Fitting an antibody to the nucleoid-associated protein GX138_07525

The surface that this antibody Fv covered on the bacterial protein GX138_07525 ran from a few strands, across a glycine-rich loop, to helices and loops bearing both acidic and hydrophobic side chains. All structures and binding outcomes here were predicted by a model, and none was measured.

Target sequence: MRGGRNKGFPRSGGNNMQQLLKQAQKMQEQMQTDMVRLEEEMKVKTVEASVGGGAVTVVFNGQRELVDLQIQPEVIDPEDTEMLQDLLTAAINEGLRQAKEMYDQEMEKVSGSLKMPGGIF

Starting design: VH: QVQLVQSGAEVKKPGASVKVSCKASGYTFTDYNIGWFRQAPGQGLEWIGDINPGKGRTNYNEIFKGKATMTADTSTNTAYMELSSLRSEDTAVYYCSRTVKPYVSAYWGQGTLVTVSS VL: DIQMTQRPDSLSASVGDRVTMSCKSSQSPSQSLSLAKRATWYQQKPGQPPKLLIYWNSRRASGVPDRFSGSGSGTDFTFTISSLQPEDIATYYCQNSTLNTATFGQGTKVEIK

Predicted structure:
Amino acid sequence: MRGGRNKGFPRSGGNNMQQLLKQAQKMQEQMQTDMVRLEEEMKVKTVEASVGGGAVTVVFNGQRELVDLQIQPEVIDPEDTEMLQDLLTAAINEGLRQAKEMYDQEMEKVSGSLKMPGGIF
Amino acid sequence: QVQLVQSGAEVKKPGASVKVSCKASGYTFTDYNIGWFRQAPGQGLEWIGDINPGKGRTNYNEIFKGKATMTADTSTNTAYMELSSLRSEDTAVYYCSRTVKPYVSAYWGQGTLVTVSS
Amino acid sequence: DIQMTQRPDSLSASVGDRVTMSCKSSQSPSQSLSLAKRATWYQQKPGQPPKLLIYWNSRRASGVPDRFSGSGSGTDFTFTISSLQPEDIATYYCQNSTLNTATFGQGTKVEIK
Repeated sequence: MRGGRNKGFPRSGGNNMQQLLKQAQKMQEQMQTDMVRLEEEMKVKTVEASVGGGAVTVVFNGQRELVDLQIQPEVIDPEDTEMLQDLLTAAINEGLRQAKEMYDQEMEKVSGSLKMPGGIF
Repeated sequence: QVQLVQSGAEVKKPGASVKVSCKASGYTFTDYNIGWFRQAPGQGLEWIGDINPGKGRTNYNEIFKGKATMTADTSTNTAYMELSSLRSEDTAVYYCSRTVKPYVSAYWGQGTLVTVSS
Repeated sequence: DIQMTQRPDSLSASVGDRVTMSCKSSQSPSQSLSLAKRATWYQQKPGQPPKLLIYWNSRRASGVPDRFSGSGSGTDFTFTISSLQPEDIATYYCQNSTLNTATFGQGTKVEIK
């Protein structure tokens, strides 16, 4: 209700300043809550990378932890370790790249700005 | 003995879809990838993509993304490839294969002729 | 994108001749990408599906006669029939791959004189 304030001078700038500070505090608290939720979600959200037609598959969560690794028997060959090493390296690097991309996309939703760096950790 | 038997020839009109089947036998279906290939009349081979039937994982040649959809049914040991929005240039023989090494196709289906009349 | 250039497009030879064809990848294979340094060779006769002959440059598939051989170095791949037989009339395709892509050459048609 804003009535009756045309009778005299408006309220002092102190009331307006206090409302703005209270709003800013609420926004900060919401951002911290959203960040905690994001970090917990990133522990369970996953990305999958597969190379060599599925010969090697890796699964990373949004915290860039490897949560699953699958190797097809066809590339487990002691006489050709180079192929397995190449496929593993490629799959892991792609999985890490996708995990970072997922985290960055979800962080952008939380911050509503580009100021947030990729992951606090 | 490993065997891949594909569905029969299809005649389709432009804009239609077609679903080619590839029934596998003589091995554990989920242990090996199924690859899909196209060969237009008088032309060479093109790789469409592959599927891991055990996990359903697919990998597509970029030019076939949005055109081809690969699936597998482990209860019937059958792989499928669906082509959408057919055009006359999609007229080709389509093959399925089973790999033995990454991208190495050792066993092949007999082929399925898909004809798209414009 | 890998492009595979296969040569020749066709050739004609007599029974018993040594026949050679080649493929070249448009991409330089890196030391960390062994698939890109490897070619696979298929035979295809009219009205039939392809048949695997050689994989990964020089490994012969099961049941493939030893007159068929292959080699590769970097981006260059070679396939040889040491003594051409009448049953070898076919088109031969090379294939090269990256991590998630496979590409065929356009084929070499082999005929008997």

Binder residues carry H: for the heavy chain or L: for the light chain, and unprefixed residues belong to the target. Numbering is sequential along each chain. Each trial was compared with the baseline, the best design up to that point.

1. H:p.Asp31Ile + H:p.Pro102Arg + L:p.Ser34Pro was expected to reduce affinity sharply. The variant could not be placed reliably on the target. H:Pro102 had rested against Gly52, Glu74 and Val75, where a long, charged arginine may fit poorly. L:Ser34 had hydrogen-bonded to Asp86 through both backbone and side chain, and proline has neither an amide hydrogen nor a hydroxyl to offer. H:Asp31 had only grazed Gln72.

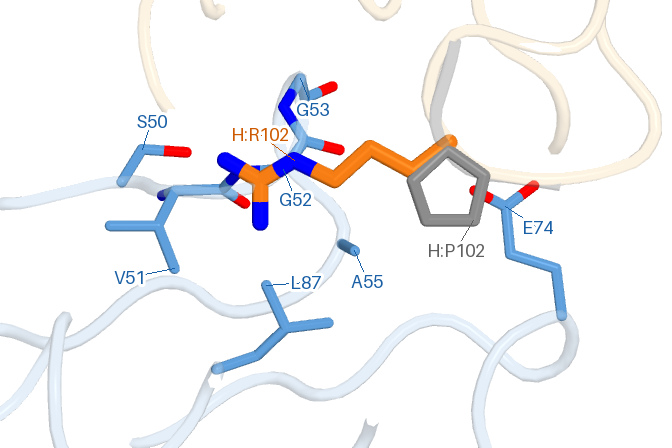
H:p.Pro102Arg, laid onto the earlier design's pose near Gly52, Ala55 and Glu74, with the old side chain gray, the new one orange and target residues blue. Throughout, dashed lines are the polar contacts of just the one model drawn; the discussion ignores those that don't recur across predictions.

2. H:p.Arg57Lys + H:p.Tyr103Asp + L:p.Leu33Gln was inferior by the score, and its pose was uncertain. H:Arg57 had formed a salt bridge with Glu48 and a hydrogen bond with Thr57, while H:Tyr103 had lain on Gly52 and bonded to the Gly53 backbone. Aspartate removed that ring and brought negative charge toward an acidic surface, a plausible but unisolated cost. L:Leu33 had hardly reached Asp86.

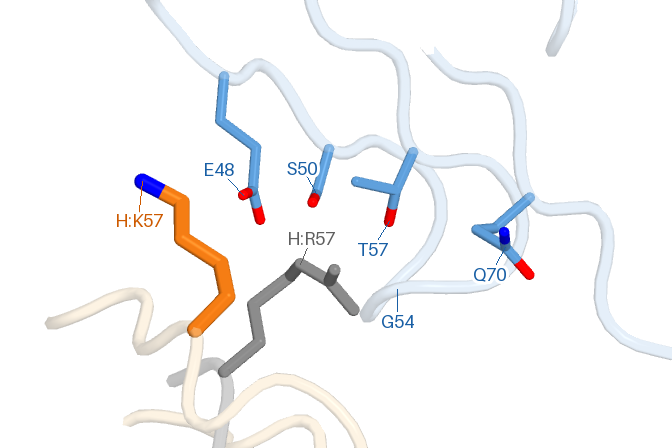
H:p.Arg57Lys beside Glu48, Ser50 and Thr57.

3. H:p.Tyr32Met + H:p.Tyr103Gln + L:p.Leu35Ala was also expected to reduce affinity. No dependable pose emerged. The mutations took away the ring over Gly52, shortened the side chain that had leaned on Met83, and replaced a tyrosine at the fringe of Glu74. Lost packing may have been the common problem.

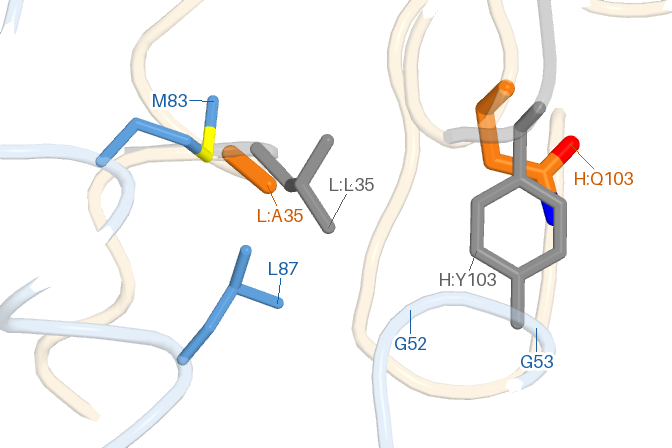
L:p.Leu35Ala and H:p.Tyr103Gln with Gly52, Gly53, Met83 and Leu87.

4. With H:p.Tyr103Met + L:p.Ser32Val + L:p.Leu99Phe, the design was inferior by the score and again lacked a trustworthy pose. L:Ser32 had made no lasting contact, but L:Leu99 had nestled against Val51 and Ala90 and shared a backbone hydrogen bond with Gly52. Phenylalanine might have crowded that spot, although the loss of H:Tyr103 could equally have been responsible.

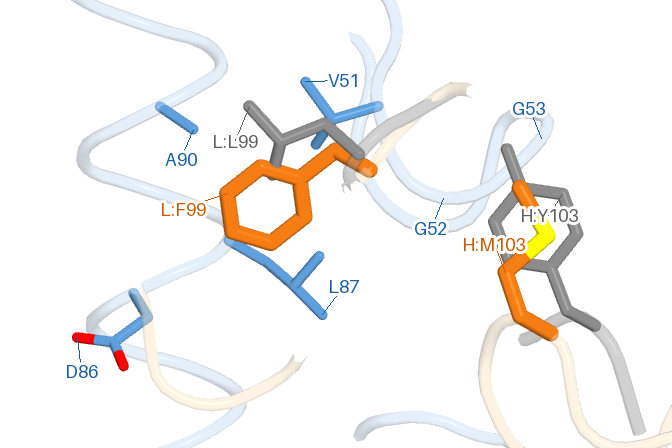
L:p.Leu99Phe and H:p.Tyr103Met near Val51, Gly52, Gly53 and Ala90.

5. H:p.Thr99Ile was expected to enhance affinity and became the baseline. In CDR-H3, threonine had brushed Glu74, and isoleucine only brushed Gly53 and Gln72. More happened nearby: H:Tyr32 gained a hydrogen bond to Glu74, H:Asn33 packed against Gly53 and H:Pro102 against Ala55, though H:Lys55 lost its bond to Gln70. The larger, nonpolar side chain perhaps helped by settling the surrounding loops.

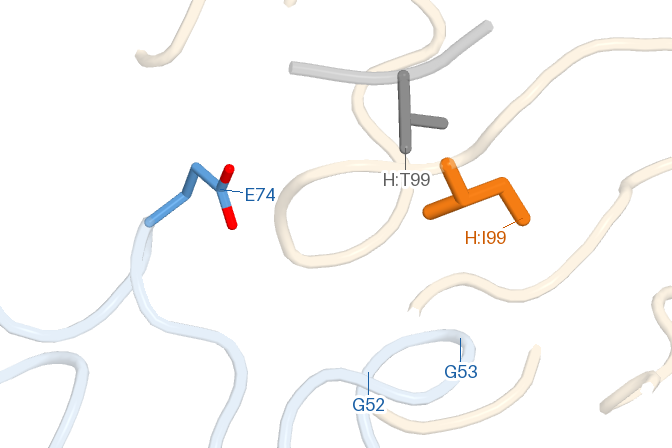
H:p.Thr99Ile near Gly52, Gly53 and Glu74.

6. L:p.Leu35Ile was superior by the score and was carried forward. Both residues sat against Met83 from CDR-L1, so the contacts did not explain the gain. Isoleucine is similarly hydrophobic but branches closer to the backbone, which may have suited the local shape.

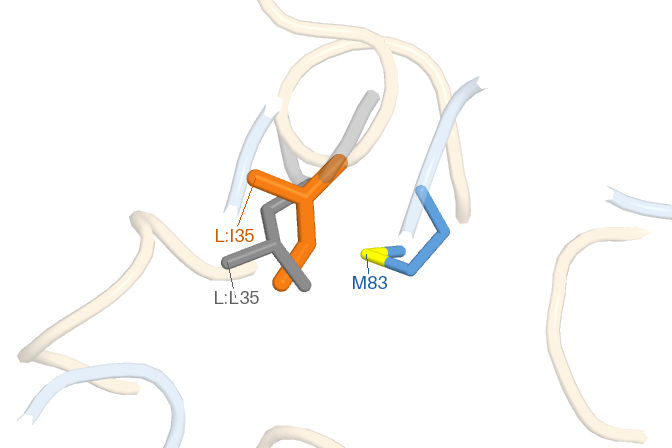
L:p.Leu35Ile next to Met83.

7. Predicted affinity fell with L:p.Trp56Gln. The CDR-L2 tryptophan had covered Met83, whereas glutamine hydrogen-bonded to Asp80. Elsewhere, L:Arg38 gained a salt bridge with Glu82, but L:Arg59 lost one with Asp80, and contacts with Gln72 and Leu87 disappeared. The new polar pairings apparently could not replace a broad ring against methionine.

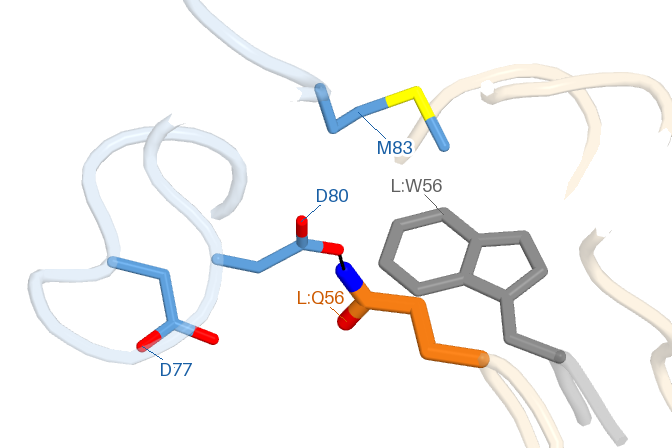
L:p.Trp56Gln with Asp77, Asp80 and Met83.

8. H:p.Tyr103Leu + L:p.Arg59Ile + L:p.Leu99Ile proved inferior by the score. H:Leu103 still touched Gly52 but no longer Gly53, and L:Ile59 gave up the salt bridges to Asp77 and Asp80. L:Ile99 kept the backbone bond to Gly52 and the contact with Leu87, adding Val51 and Ala90. Glycines leave backbone exposed for a flat ring to lie on, so the tyrosine may have been missed, but this trial could not separate the causes.

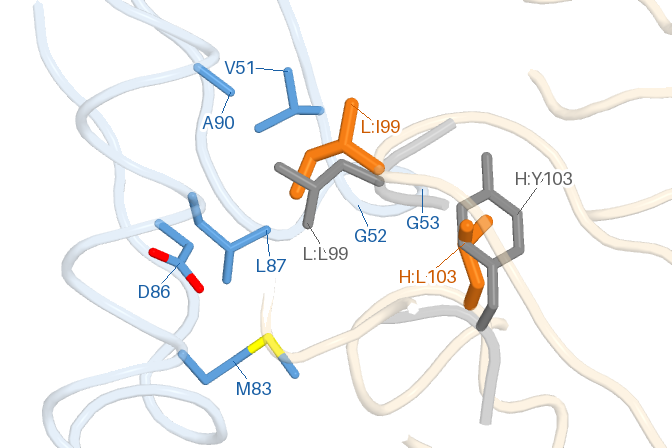
L:p.Leu99Ile and H:p.Tyr103Leu among Val51, Gly52, Gly53, Leu87 and Ala90.

9. L:p.Arg59Lys was expected to leave affinity about the same, and the baseline kept its arginine. Lysine held no persistent contact, so the salt bridges to Asp77 and Asp80 vanished at no evident cost. These pairs probably contributed little, although the retained positive charge may still have suited the acidic loop.

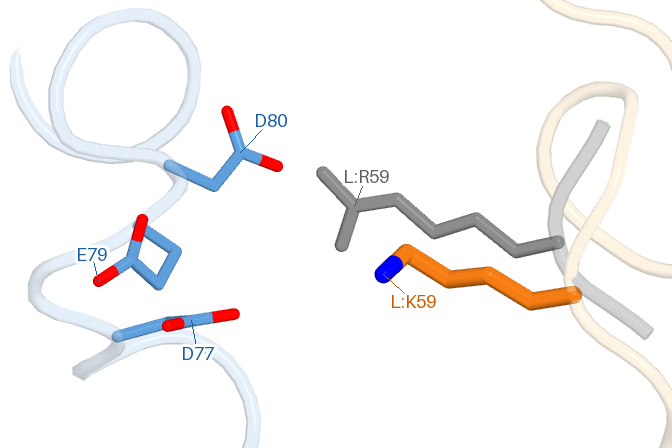
L:p.Arg59Lys near Asp77, Glu79 and Asp80.

10. L:p.Ser34Asn was expected to reduce affinity. Asparagine preserved both the backbone and side-chain hydrogen bonds to Asp86, but packed against that residue instead of Glu82. Hydrogen bonding alone was seemingly not enough, and serine's small size may have let it sit better against the helix.

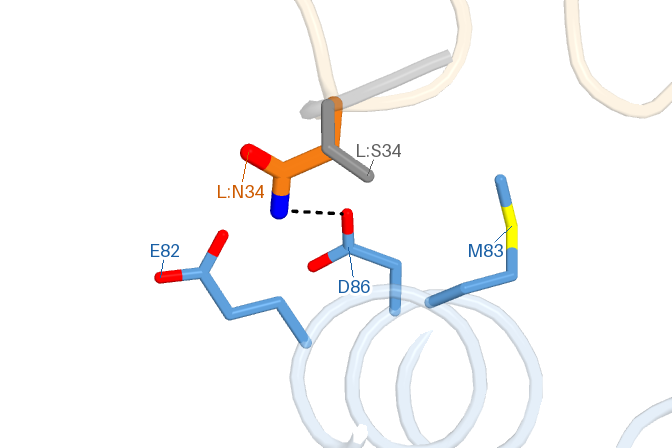
L:p.Ser34Asn beside Glu82, Met83 and Asp86.

11. H:p.Tyr103Leu + L:p.Leu33Lys + L:p.Ser34Leu was far inferior by the score, with no convincing pose. Leucine at L:34 could not supply serine's side-chain bond to Asp86, and the ring over Gly52 and Gly53 was gone again. Lysine replaced a leucine that by then packed on Asp86, but any charge attraction failed to rescue the combination.

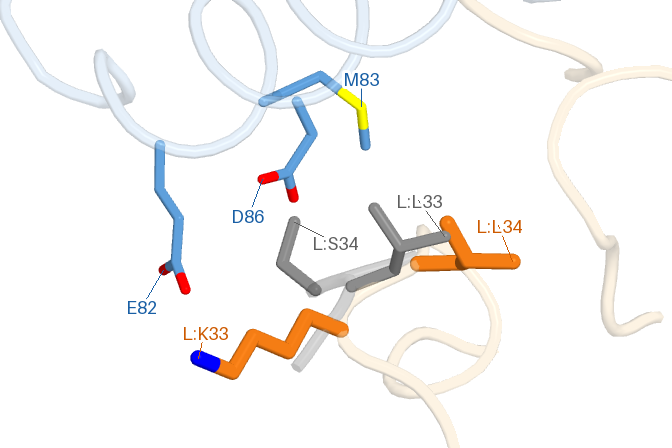
L:p.Ser34Leu and L:p.Leu33Lys, laid onto the earlier design's pose near Glu82, Met83 and Asp86.

12. L:p.Ile35Thr brought a large drop in expected affinity. Threonine still touched Met83, and L:Ser34 and L:Leu99 even gained packing, so the contact pattern gave no warning. Threonine branches like isoleucine but is smaller and carries a hydroxyl. Together with trial 6, this suggested that Met83 needed nonpolar bulk first, with shape as a refinement.

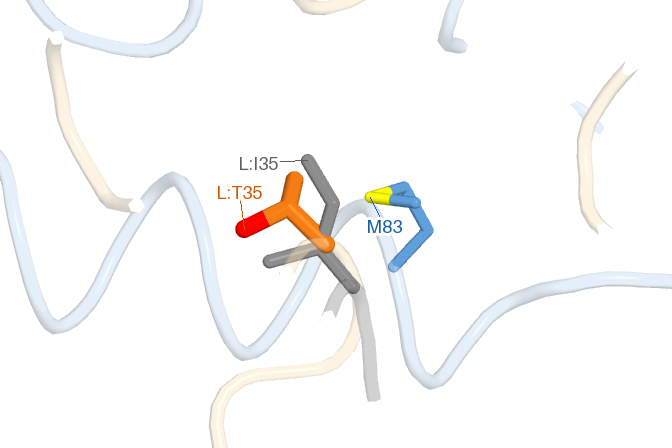
L:p.Ile35Thr next to Met83.

13. H:p.Pro102Leu + L:p.Arg38Leu + L:p.Leu99Ile was markedly inferior by the score. H:Pro102 had by then spanned Gly52, Ala55, Val75, Met83 and Leu87, and leucine reached only Met83 and Leu87. L:Leu38 stayed on Met83 without the salt bridge to Asp80, while L:Ile99 traded Leu87 for Val51 and Ala90. L:Ile35 also slipped off Met83. The center of the interface appeared to have loosened, though no single mutation could be blamed.

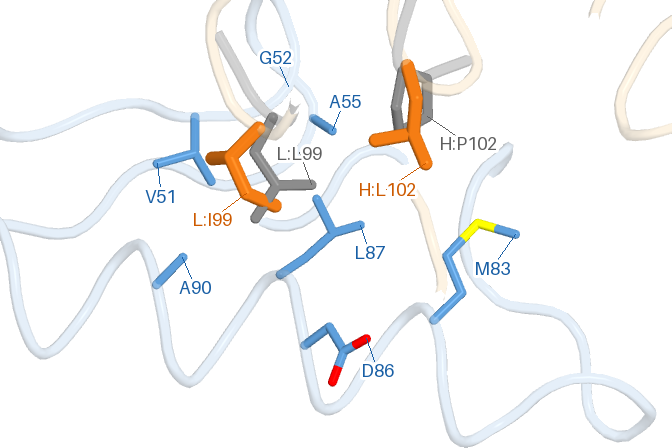
L:p.Leu99Ile and H:p.Pro102Leu near Val51, Gly52, Ala55, Met83 and Leu87.

14. H:p.Arg57Ile + H:p.Lys101Leu + L:p.Leu33Tyr was expected to enhance affinity, and all three mutations entered the baseline. H:Arg57 had already lost its original salt bridge and merely packed against Glu48 and Ser50, as isoleucine did in turn. H:Leu101 lay against Glu74 where lysine had bonded to its backbone, and L:Tyr33 extended coverage from Asp86 to Ala90. H:Lys55 and L:Leu99 also gained packing. Exchanging flexible, unpaired charges for nonpolar contact may have helped, as may the larger ring, but the credit belonged to the set.

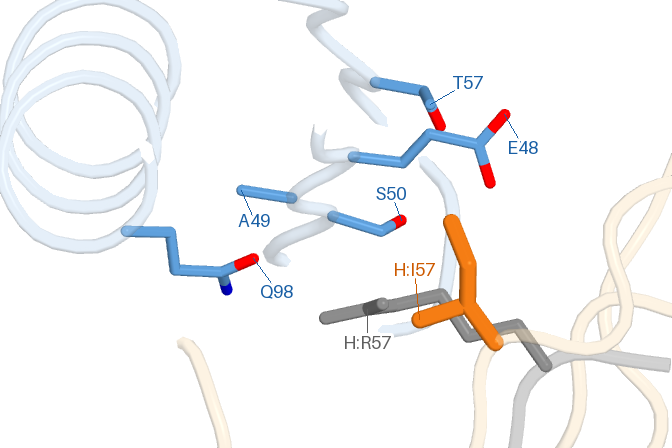
H:p.Arg57Ile beside Glu48, Ser50 and Thr57.

15. H:p.Pro102Glu + L:p.Tyr33Ala + L:p.Arg38Leu was expected to reduce affinity greatly. Glutamate retained only Gly52 from proline's largely hydrophobic niche, a poor setting for a charge. L:Ala33 fell out of contact, L:Leu38 again lacked the Asp80 salt bridge, and L:Ser34 lost its backbone bond to Asp86. H:Lys55 switched its salt bridge from Glu48 to Asp68. The losses probably added up.

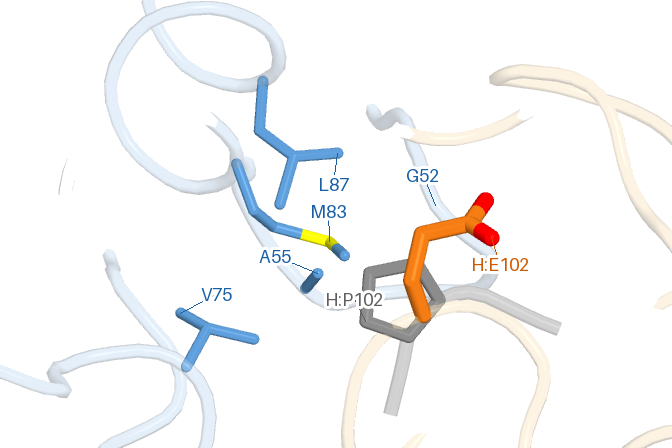
H:p.Pro102Glu among Gly52, Ala55, Val75, Met83 and Leu87.

The best design came from trial 14 and carried H:p.Arg57Ile + H:p.Thr99Ile + H:p.Lys101Leu + L:p.Leu33Tyr + L:p.Leu35Ile. It was far superior to the start by the score, with moderate confidence in its predicted interface.

Final design: VH: QVQLVQSGAEVKKPGASVKVSCKASGYTFTDYNIGWFRQAPGQGLEWIGDINPGKGITNYNEIFKGKATMTADTSTNTAYMELSSLRSEDTAVYYCSRIVLPYVSAYWGQGTLVTVSS VL: DIQMTQRPDSLSASVGDRVTMSCKSSQSPSQSYSIAKRATWYQQKPGQPPKLLIYWNSRRASGVPDRFSGSGSGTDFTFTISSLQPEDIATYYCQNSTLNTATFGQGTKVEIK

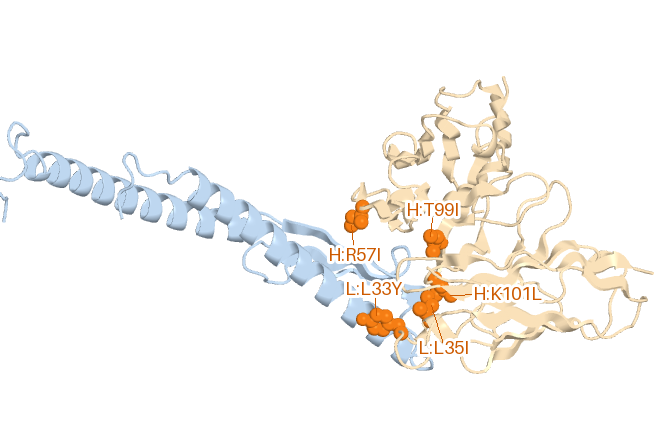
The whole final complex, with the target pale blue, the binder pale orange and side chains that differ from the start as orange spheres.

The predictions favored nonpolar cover for Met83, from isoleucine at L:35 and tryptophan at L:56, and a small serine at L:34 bonded to Asp86. At the glycine-rich loop they favored isoleucine at H:99, alongside H:Pro102, H:Tyr103 and the backbone bond from L:Leu99 to Gly52. Every replacement of H:Pro102, H:Tyr103, L:Leu99 or the Asp80 partner L:Arg38 fared worse, though always in combination with other mutations. Isoleucine at H:57, leucine at H:101 and tyrosine at L:33 were favored as a group.

The predictions argued against smaller polar replacements facing Met83, extra bulk at L:34, and probably charge at H:102. Despite the target's many acidic residues, they rewarded close packing more consistently than salt bridges.